User: The target is a ClpS core domain-containing adaptor protein from Vibrio azureus, possibly just one domain of it.

Target sequence: MRAKTMADLLLSCPDCSKQACVKLGQVDRRNNLAWFRSWNCENCGLRIEEDGDETPNKIREILINEEGAWALILSEVSKKASAFKILRDVIGLSLQDVARLRKDKSGCVFIGTKEEVNFYQRKCGELGLELLVIDN

Starting minibinder: MLRAEVYRDGDDWAVRLEFDENPFGRGVRVIRPYRTPRTIVRYRDRGDRYLVEVTGLRNRDDAVRFVEDAQ

The two are predicted to dock like this:
């Protein structure tokens, strides 16, 4: 099932304070997940386009608020050294995160936007680690 | 390019460029060597004036070189 990659919002225009149309989302670029935000104010004509690689926390929070949070789950049978190495390489889990995950029966590796969990699921899957994506 | 400003932005460096023609129509893609994961590109279009702001650059030298490449 194809995931929605964009949220549409009405926010105060930074120039005129009237409502502006704001589009924001994430784009899978194979080796990284990029983000974008587009402003279009029909009142004053302001157009702004923003993009970057690491999604800012405020942008992630908006996407989660609009689309819900999603969780990436490691099954108990997959809890082994090779899986944890893949998780550290792809997702960037710390050694402390791995230690917590070994003890955590839920198996929750990561919580984020739908696009983030889909991206990590694909990257890990390419290395032989199958993860579950669930609505959090 | 009408103006360029290089400035410190917290622990990062930033650049503000102003153009009287749409710089993206010319394929302004010279930022790639200087991008970091935290780099944010913001393009503002007012019809006759275009502002490009780049934040999250690693150091002053990279920011200056980006301006030189963008001219």

Where is the site?

Advisor: It centers on the target's strand from G45 to G52, with W35, the loop residue D15 and a loop carrying D53 and E54. The binder's third strand lies alongside, its V41, Y43 and D45 making backbone hydrogen bonds to the target's D51, E49 and R47. All structures and outcomes here are computed, not measured, and real binding may differ.

User: Trial 1 changes the binder's R to F at position 38 and V to L at position 41. R38, in a loop, grazes the target's E54, and V41 pairs with its D51. What happens?

Advisor: Predicted affinity decreases sharply, and no reliable pose emerges. Losing a positive charge near an acidic loop could matter, as could a larger strand residue, but the effects can't be separated.

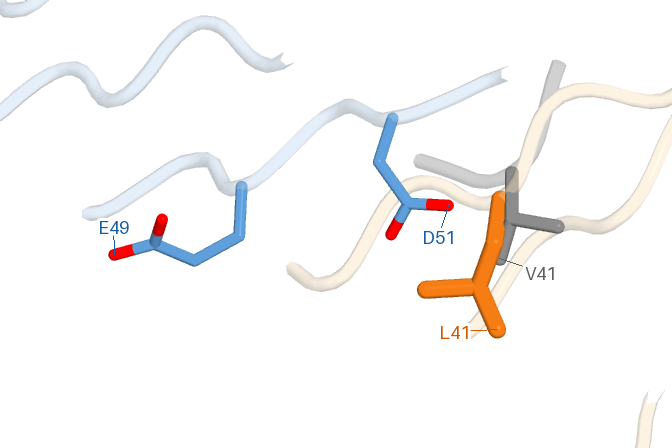
V to L at binder position 41 near the target's E49 and D51, with old side chains gray, new ones orange and target residues blue. In every panel, a dashed line is a polar contact in that particular model; the discussion ignores those that don't recur across predictions.

User: Trial 2 tries R to I at position 38 and Y to P at position 43. Y43 rests against the target's E49 and bonds to its backbone.

Advisor: The variant ranks far worse, with its placement uncertain. Proline has no backbone NH to donate, so it probably disrupts the strand pairing.

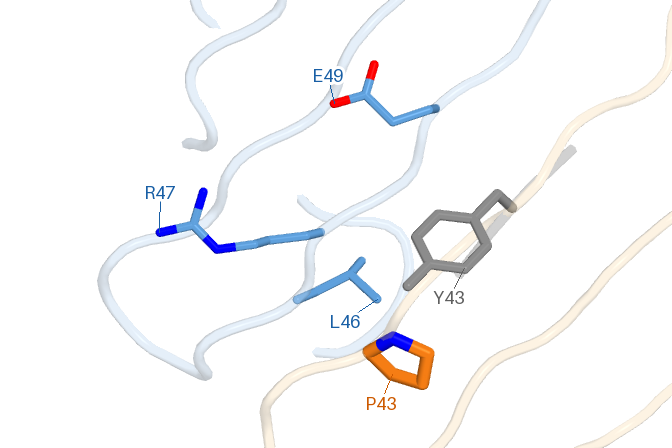
Y to P at position 43, overlaid on the template's pose, with the target's L46, R47 and E49.

User: What about trial 3, R to W at position 42 and D to E at position 45? R42 lies against the target's I48 and forms a salt bridge with E50, while D45 pairs with R47.

Advisor: This is predicted to impair binding severely, leaving no dependable pose. Tryptophan may be too bulky here, though the glutamate could contribute.

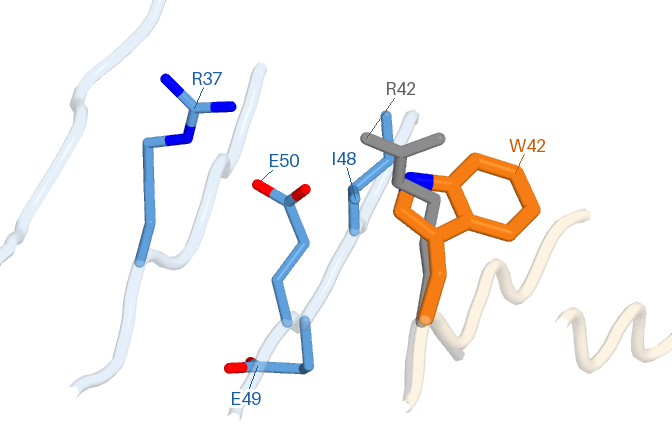
R to W at position 42, with the target's R37, I48, E49 and E50.

User: Trial 4 makes F to V at position 24, in a loop, and L to D at position 51, in the fourth strand. Neither binder residue steadily touches the target.

Advisor: Predicted affinity increases, and this becomes the template. The new residues also stay clear of the target, and the binder's R44 loses a salt bridge to the target's D15, so the contacts don't explain the gain.

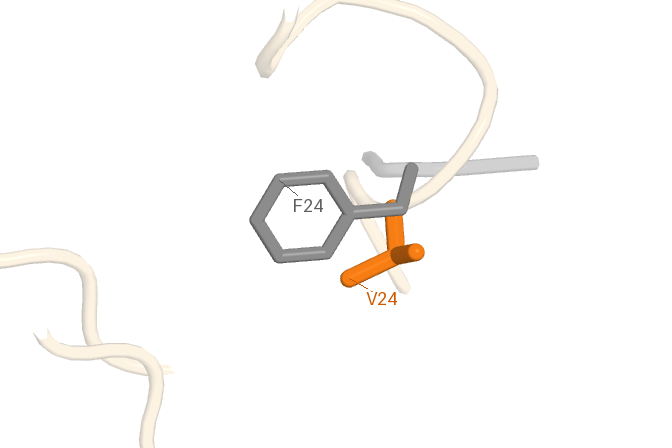
F to V at position 24, with no target residue near enough to draw.

User: Trial 5 has P to K at position 37 and I to H at position 40. The loop residue P37 nestles against the target's E54 and bonds to its backbone; I40 leans on the target's W35.

Advisor: It ranks worse than the template. K37 keeps the backbone bond but loses the packing. H40 still meets W35 and now touches and hydrogen-bonds to E50, while the binder's R42 loses its bridge to E50. The new bond may not repay those losses.

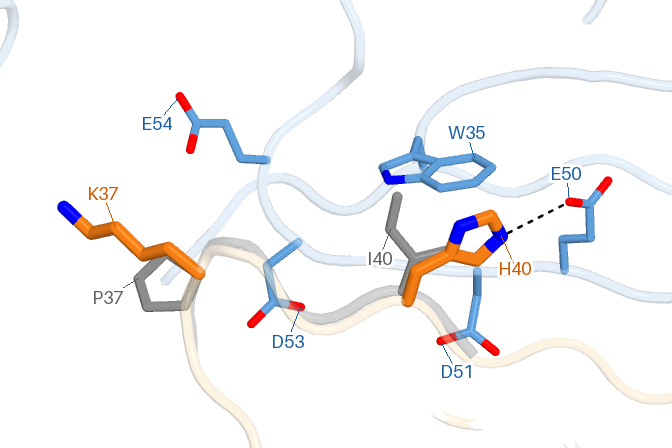
I to H at position 40 and P to K at position 37, with the target's W35, E50, D51, D53 and E54.

User: And trial 6, P to V at position 37 with R to H at position 42, the residues meeting the target's E54 and its I48 and E50?

Advisor: A large decrease in predicted affinity follows, without a trustworthy pose. Proline's ring may hold the loop in shape for E54, but the histidine's share is unknown.

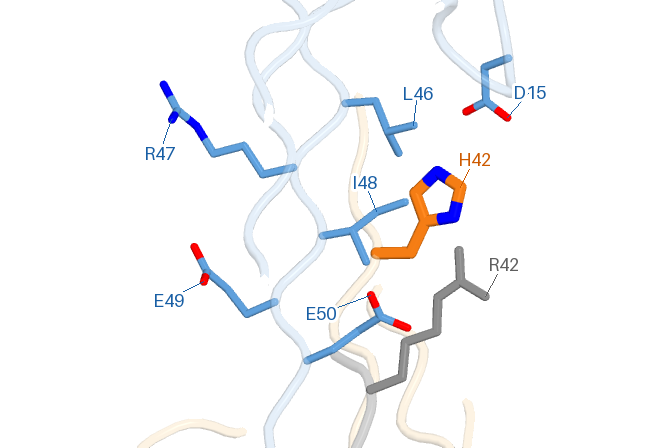
R to H at position 42, overlaid on the template's pose, with the target's D15 and L46 through E50.

User: Trial 7 combines P to I at position 37, beside the target's E54, with R to H at position 46. The binder's R46 forms a salt bridge with the target's D15.

Advisor: The pair ranks far worse and has no convincing placement. Histidine is short and mostly neutral, so it is unlikely to maintain the bridge, and the loop again lacks its proline.

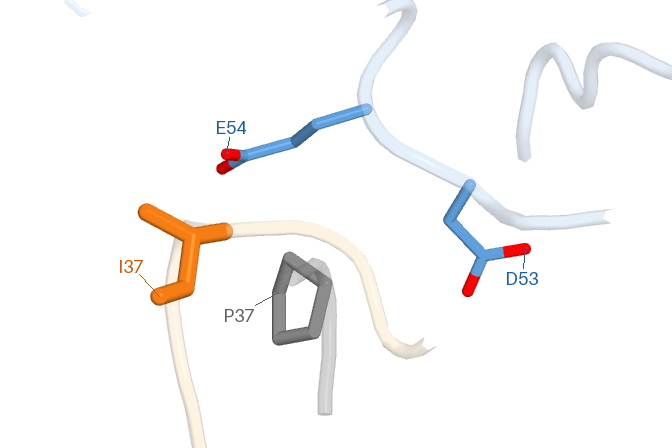
P to I at position 37, overlaid on the template's pose, with the target's D53 and E54.

User: Trial 8 is R to Q at position 38, which brushes the target's E54, and R to P at position 44, which lies on its L46 and I48.

Advisor: Binding is predicted to be greatly impaired, and the pose is unresolved. Proline probably distorts the pairing strand. Every replacement of R38 so far has ranked far worse too, but always alongside a strand substitution.

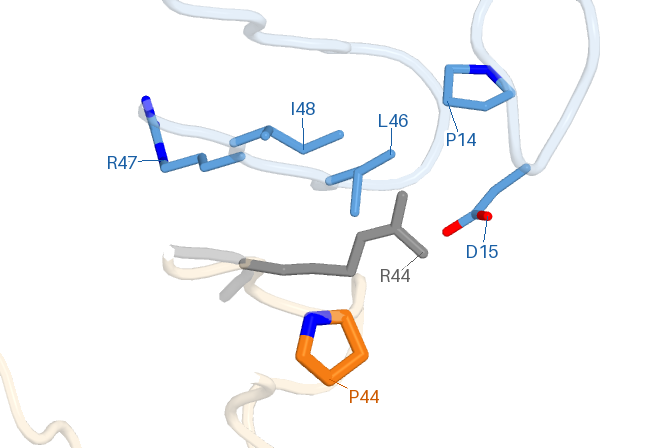
R to P at position 44, overlaid on the template's pose, with the target's P14, D15, L46, R47 and I48.

User: Trial 9 brings V to K at position 24, which has no steady contact, and D to Q at position 45, paired with the target's R47.

Advisor: These are predicted to improve binding, and both enter the template. Q45 keeps the backbone bond, and K24 makes no lasting contact. Both make the binder more positive, which may suit this acidic site, and glutamine generally fits strands better than aspartate.

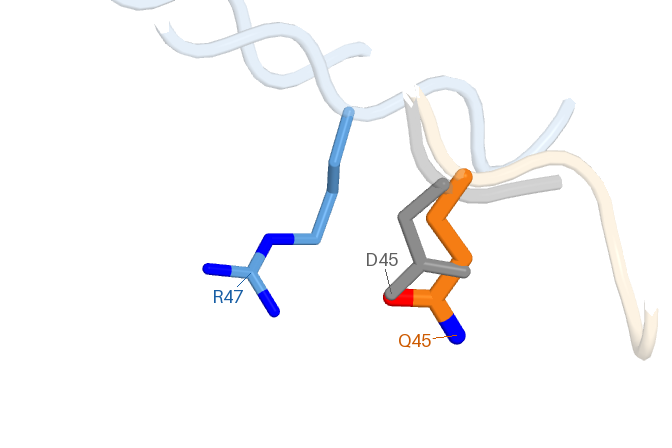
D to Q at position 45, with the target's R47.

User: In trial 10, it's Y to L at position 43 and R to M at position 46, which hold the target's E49 backbone and D15, respectively.

Advisor: Predicted affinity decreases, and the binder adopts a different pose. L43 sits against the target's I48 and E50 and bonds to the backbone of E49 and D51, while M46 lands on D53. Uncharged methionine cannot bridge to D15, which may free the binder to move.

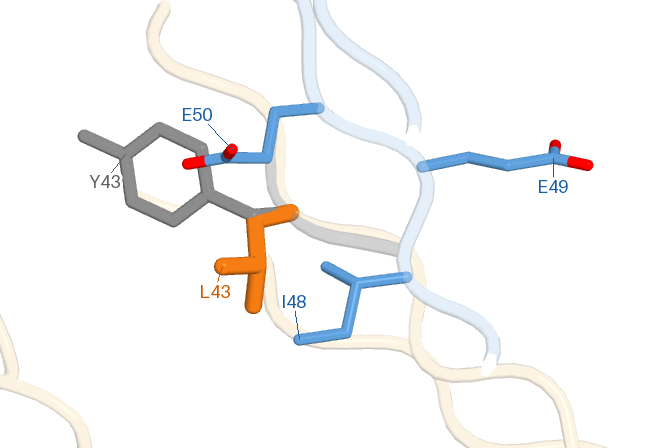
Y to L at position 43, with the old binder overlaid on the new pose, beside the target's I48, E49 and E50.

User: Trial 11 alters the binder's loop: R to Q at position 35 and T to L at position 39. R35 forms a salt bridge with the target's D51, and T39 skims D51, G52 and D53.

Advisor: The result ranks far worse. Q35 only grazes D53, and L39 has the same faint contacts as threonine. The lost bridge is the likelier cause, and a new one from the binder's K24 to the target's E49 evidently doesn't compensate.

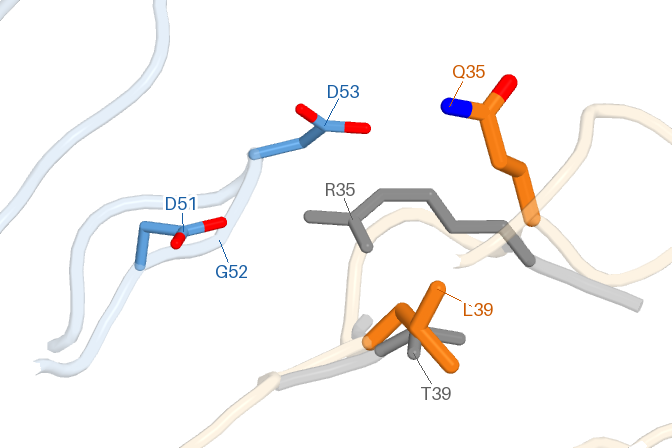
R to Q at position 35 and T to L at position 39, with the target's D51, G52 and D53.

User: Trial 12 pairs R to Q at position 35 with R to G at position 42. Those arginines bridge to the target's D51 and E50.

Advisor: Predicted affinity decreases steeply. Q35 has no steady contact, and G42 scarcely reaches the target's E49 and E50. Both bridges are gone, and glycine's flexibility may also loosen the strand.

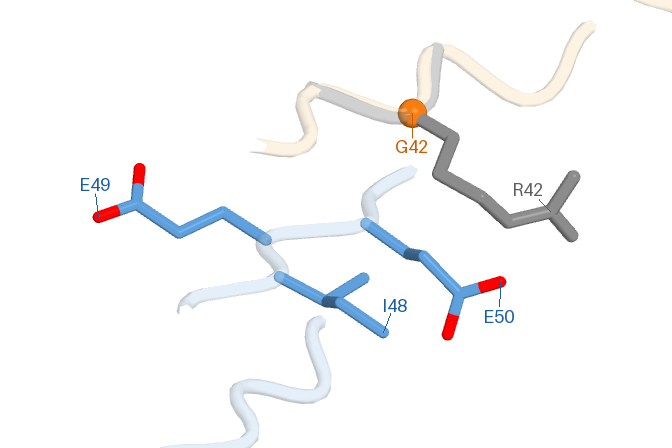
R to G at position 42, with the target's I48, E49 and E50.

User: How does trial 13 fare, with Q to W at position 45 and R to N at position 46? The old residues engage the target's R47 backbone and D15.

Advisor: It is predicted to impair binding heavily. The pose shifts, and neither new residue stays in contact. The binder's K24 and R44 gain bridges to the target's E49 and D15, but these apparently can't replace the anchoring at the strand's end.

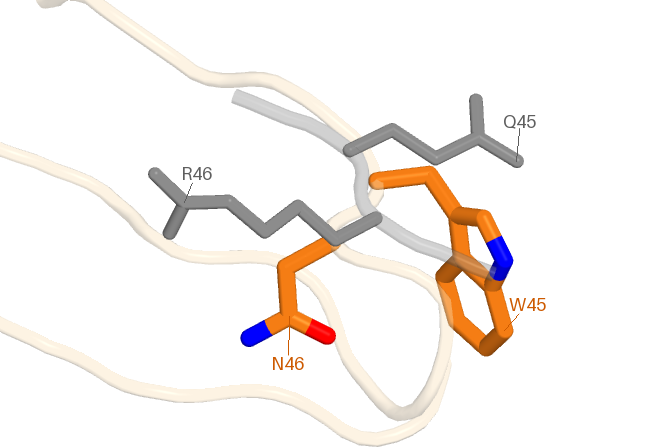
Q to W at position 45 and R to N at position 46, with the old binder overlaid on the new pose and no target residue near enough to draw.

User: Trial 14 takes T to K at position 36, a loop residue just touching the target's D53, and R to Y at position 46, the partner of D15.

Advisor: This ranks far below the template. K36 still only brushes D53, and Y46 rests on the target's L46 with no salt bridge. The binder's R44 picks up D15, which suggests that it matters which position supplies the charge.

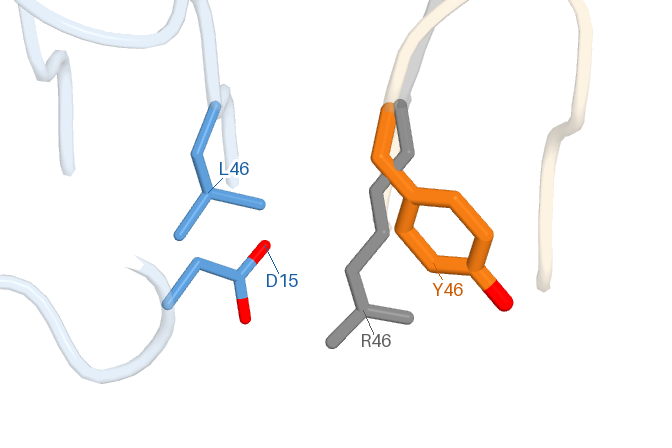
R to Y at position 46, with the target's D15 and L46.

User: Trial 15 uses P to R at position 37, which meets the target's E54, and R to T at position 42, which meets its I48 and E50.

Advisor: Predicted affinity decreases greatly. R37 loses E54 and merely skims the target's D51 to D53, while T42 lightly touches its L46 to I48. The binder seems to have slipped along the strand, perhaps for want of the proline.

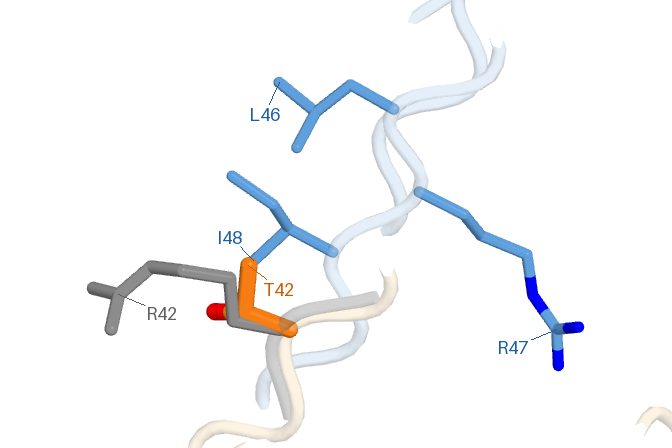
R to T at position 42, with the old binder overlaid on the new pose, beside the target's L46, R47 and I48.

User: Trial 16 couples R to T at position 42 with Y to H at position 43. R42 contacts the target's I48 and E50, and Y43 pairs with E49.

Advisor: The design ranks better and becomes the template. T42 sits against E50 without a salt bridge, H43 keeps the backbone bond, and the binder's R44 leaves the target's L46. Threonine's preference for strands may help, though neither substitution is isolated. The E50 bridge is dispensable here, which points toward the proline's loss in trial 15.

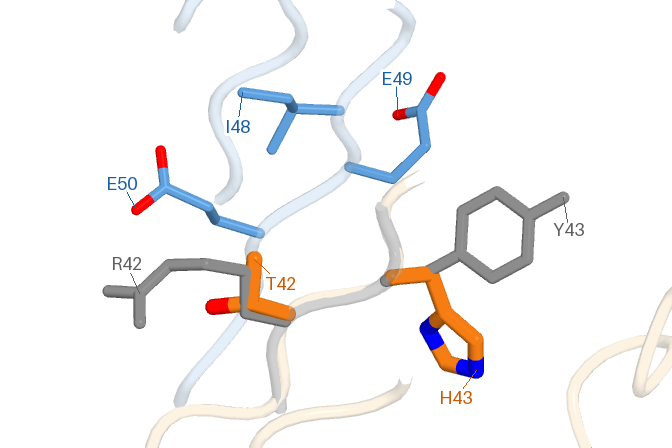
R to T at position 42 and Y to H at position 43, with the target's I48, E49 and E50.

User: Trial 17 makes R to I at position 44 and R to K at position 46. R44 lies on the target's I48; R46 bridges to D15 and touches the target's L46.

Advisor: Predicted affinity is about unchanged, so the template stays. I44 still covers I48, and K46 keeps both contacts while also touching the target's C44. Position 44 probably needs only nonpolar packing, and lysine supplies the charge at 46.

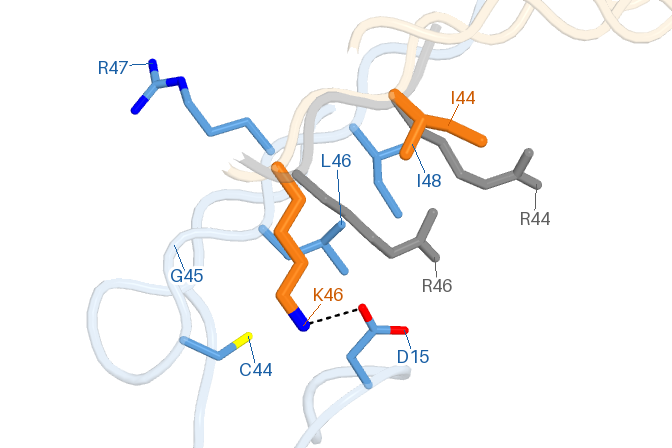
R to K at position 46 and R to I at position 44, with the target's D15 and C44 through I48.

User: Which design is best overall?

Advisor: The one from trial 16, which ranks far better than the start and has a confidently predicted interface. It carries F to K at position 24, R to T at 42, Y to H at 43, D to Q at 45 and L to D at 51.

Final sequence: MLRAEVYRDGDDWAVRLEFDENPKGRGVRVIRPYRTPRTIVTHRQRGDRYDVEVTGLRNRDDAVRFVEDAQ

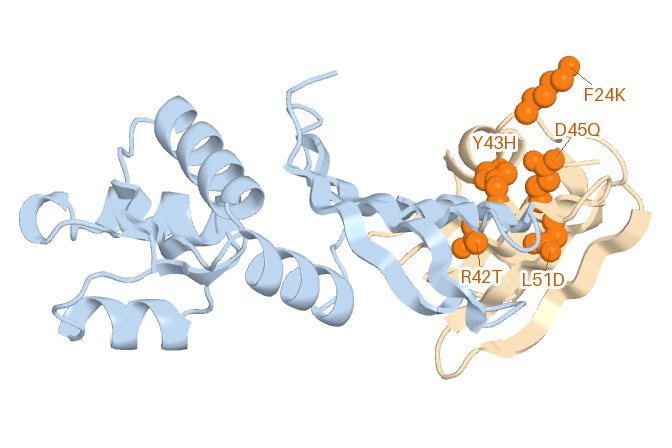
The final complex, with the target pale blue, the binder pale orange and side chains that differ from the start as orange spheres.

User: What does this target want from a binder?

Advisor: The predictions favor a regular strand whose positions 41, 43 and 45 pair with the backbone of the target's D51, E49 and R47, with a positive charge at each end. In the best design, the binder's R35 bridges to the target's D51 and D53, and R46 to D15, where lysine also serves.

Between those anchors, they favor proline at 37 against the target's E54, isoleucine at 40 on its W35, and arginine or isoleucine at 44 over its I48. Threonine at 42 with histidine at 43 does well, as does glutamine at 45.

They disfavor neutral residues at 35 or 46, replacing P37 or R38, proline within the strand, tryptophan at 42 or 45, and glycine or histidine at 42. Because the substitutions all come in pairs, each individual preference remains an inference.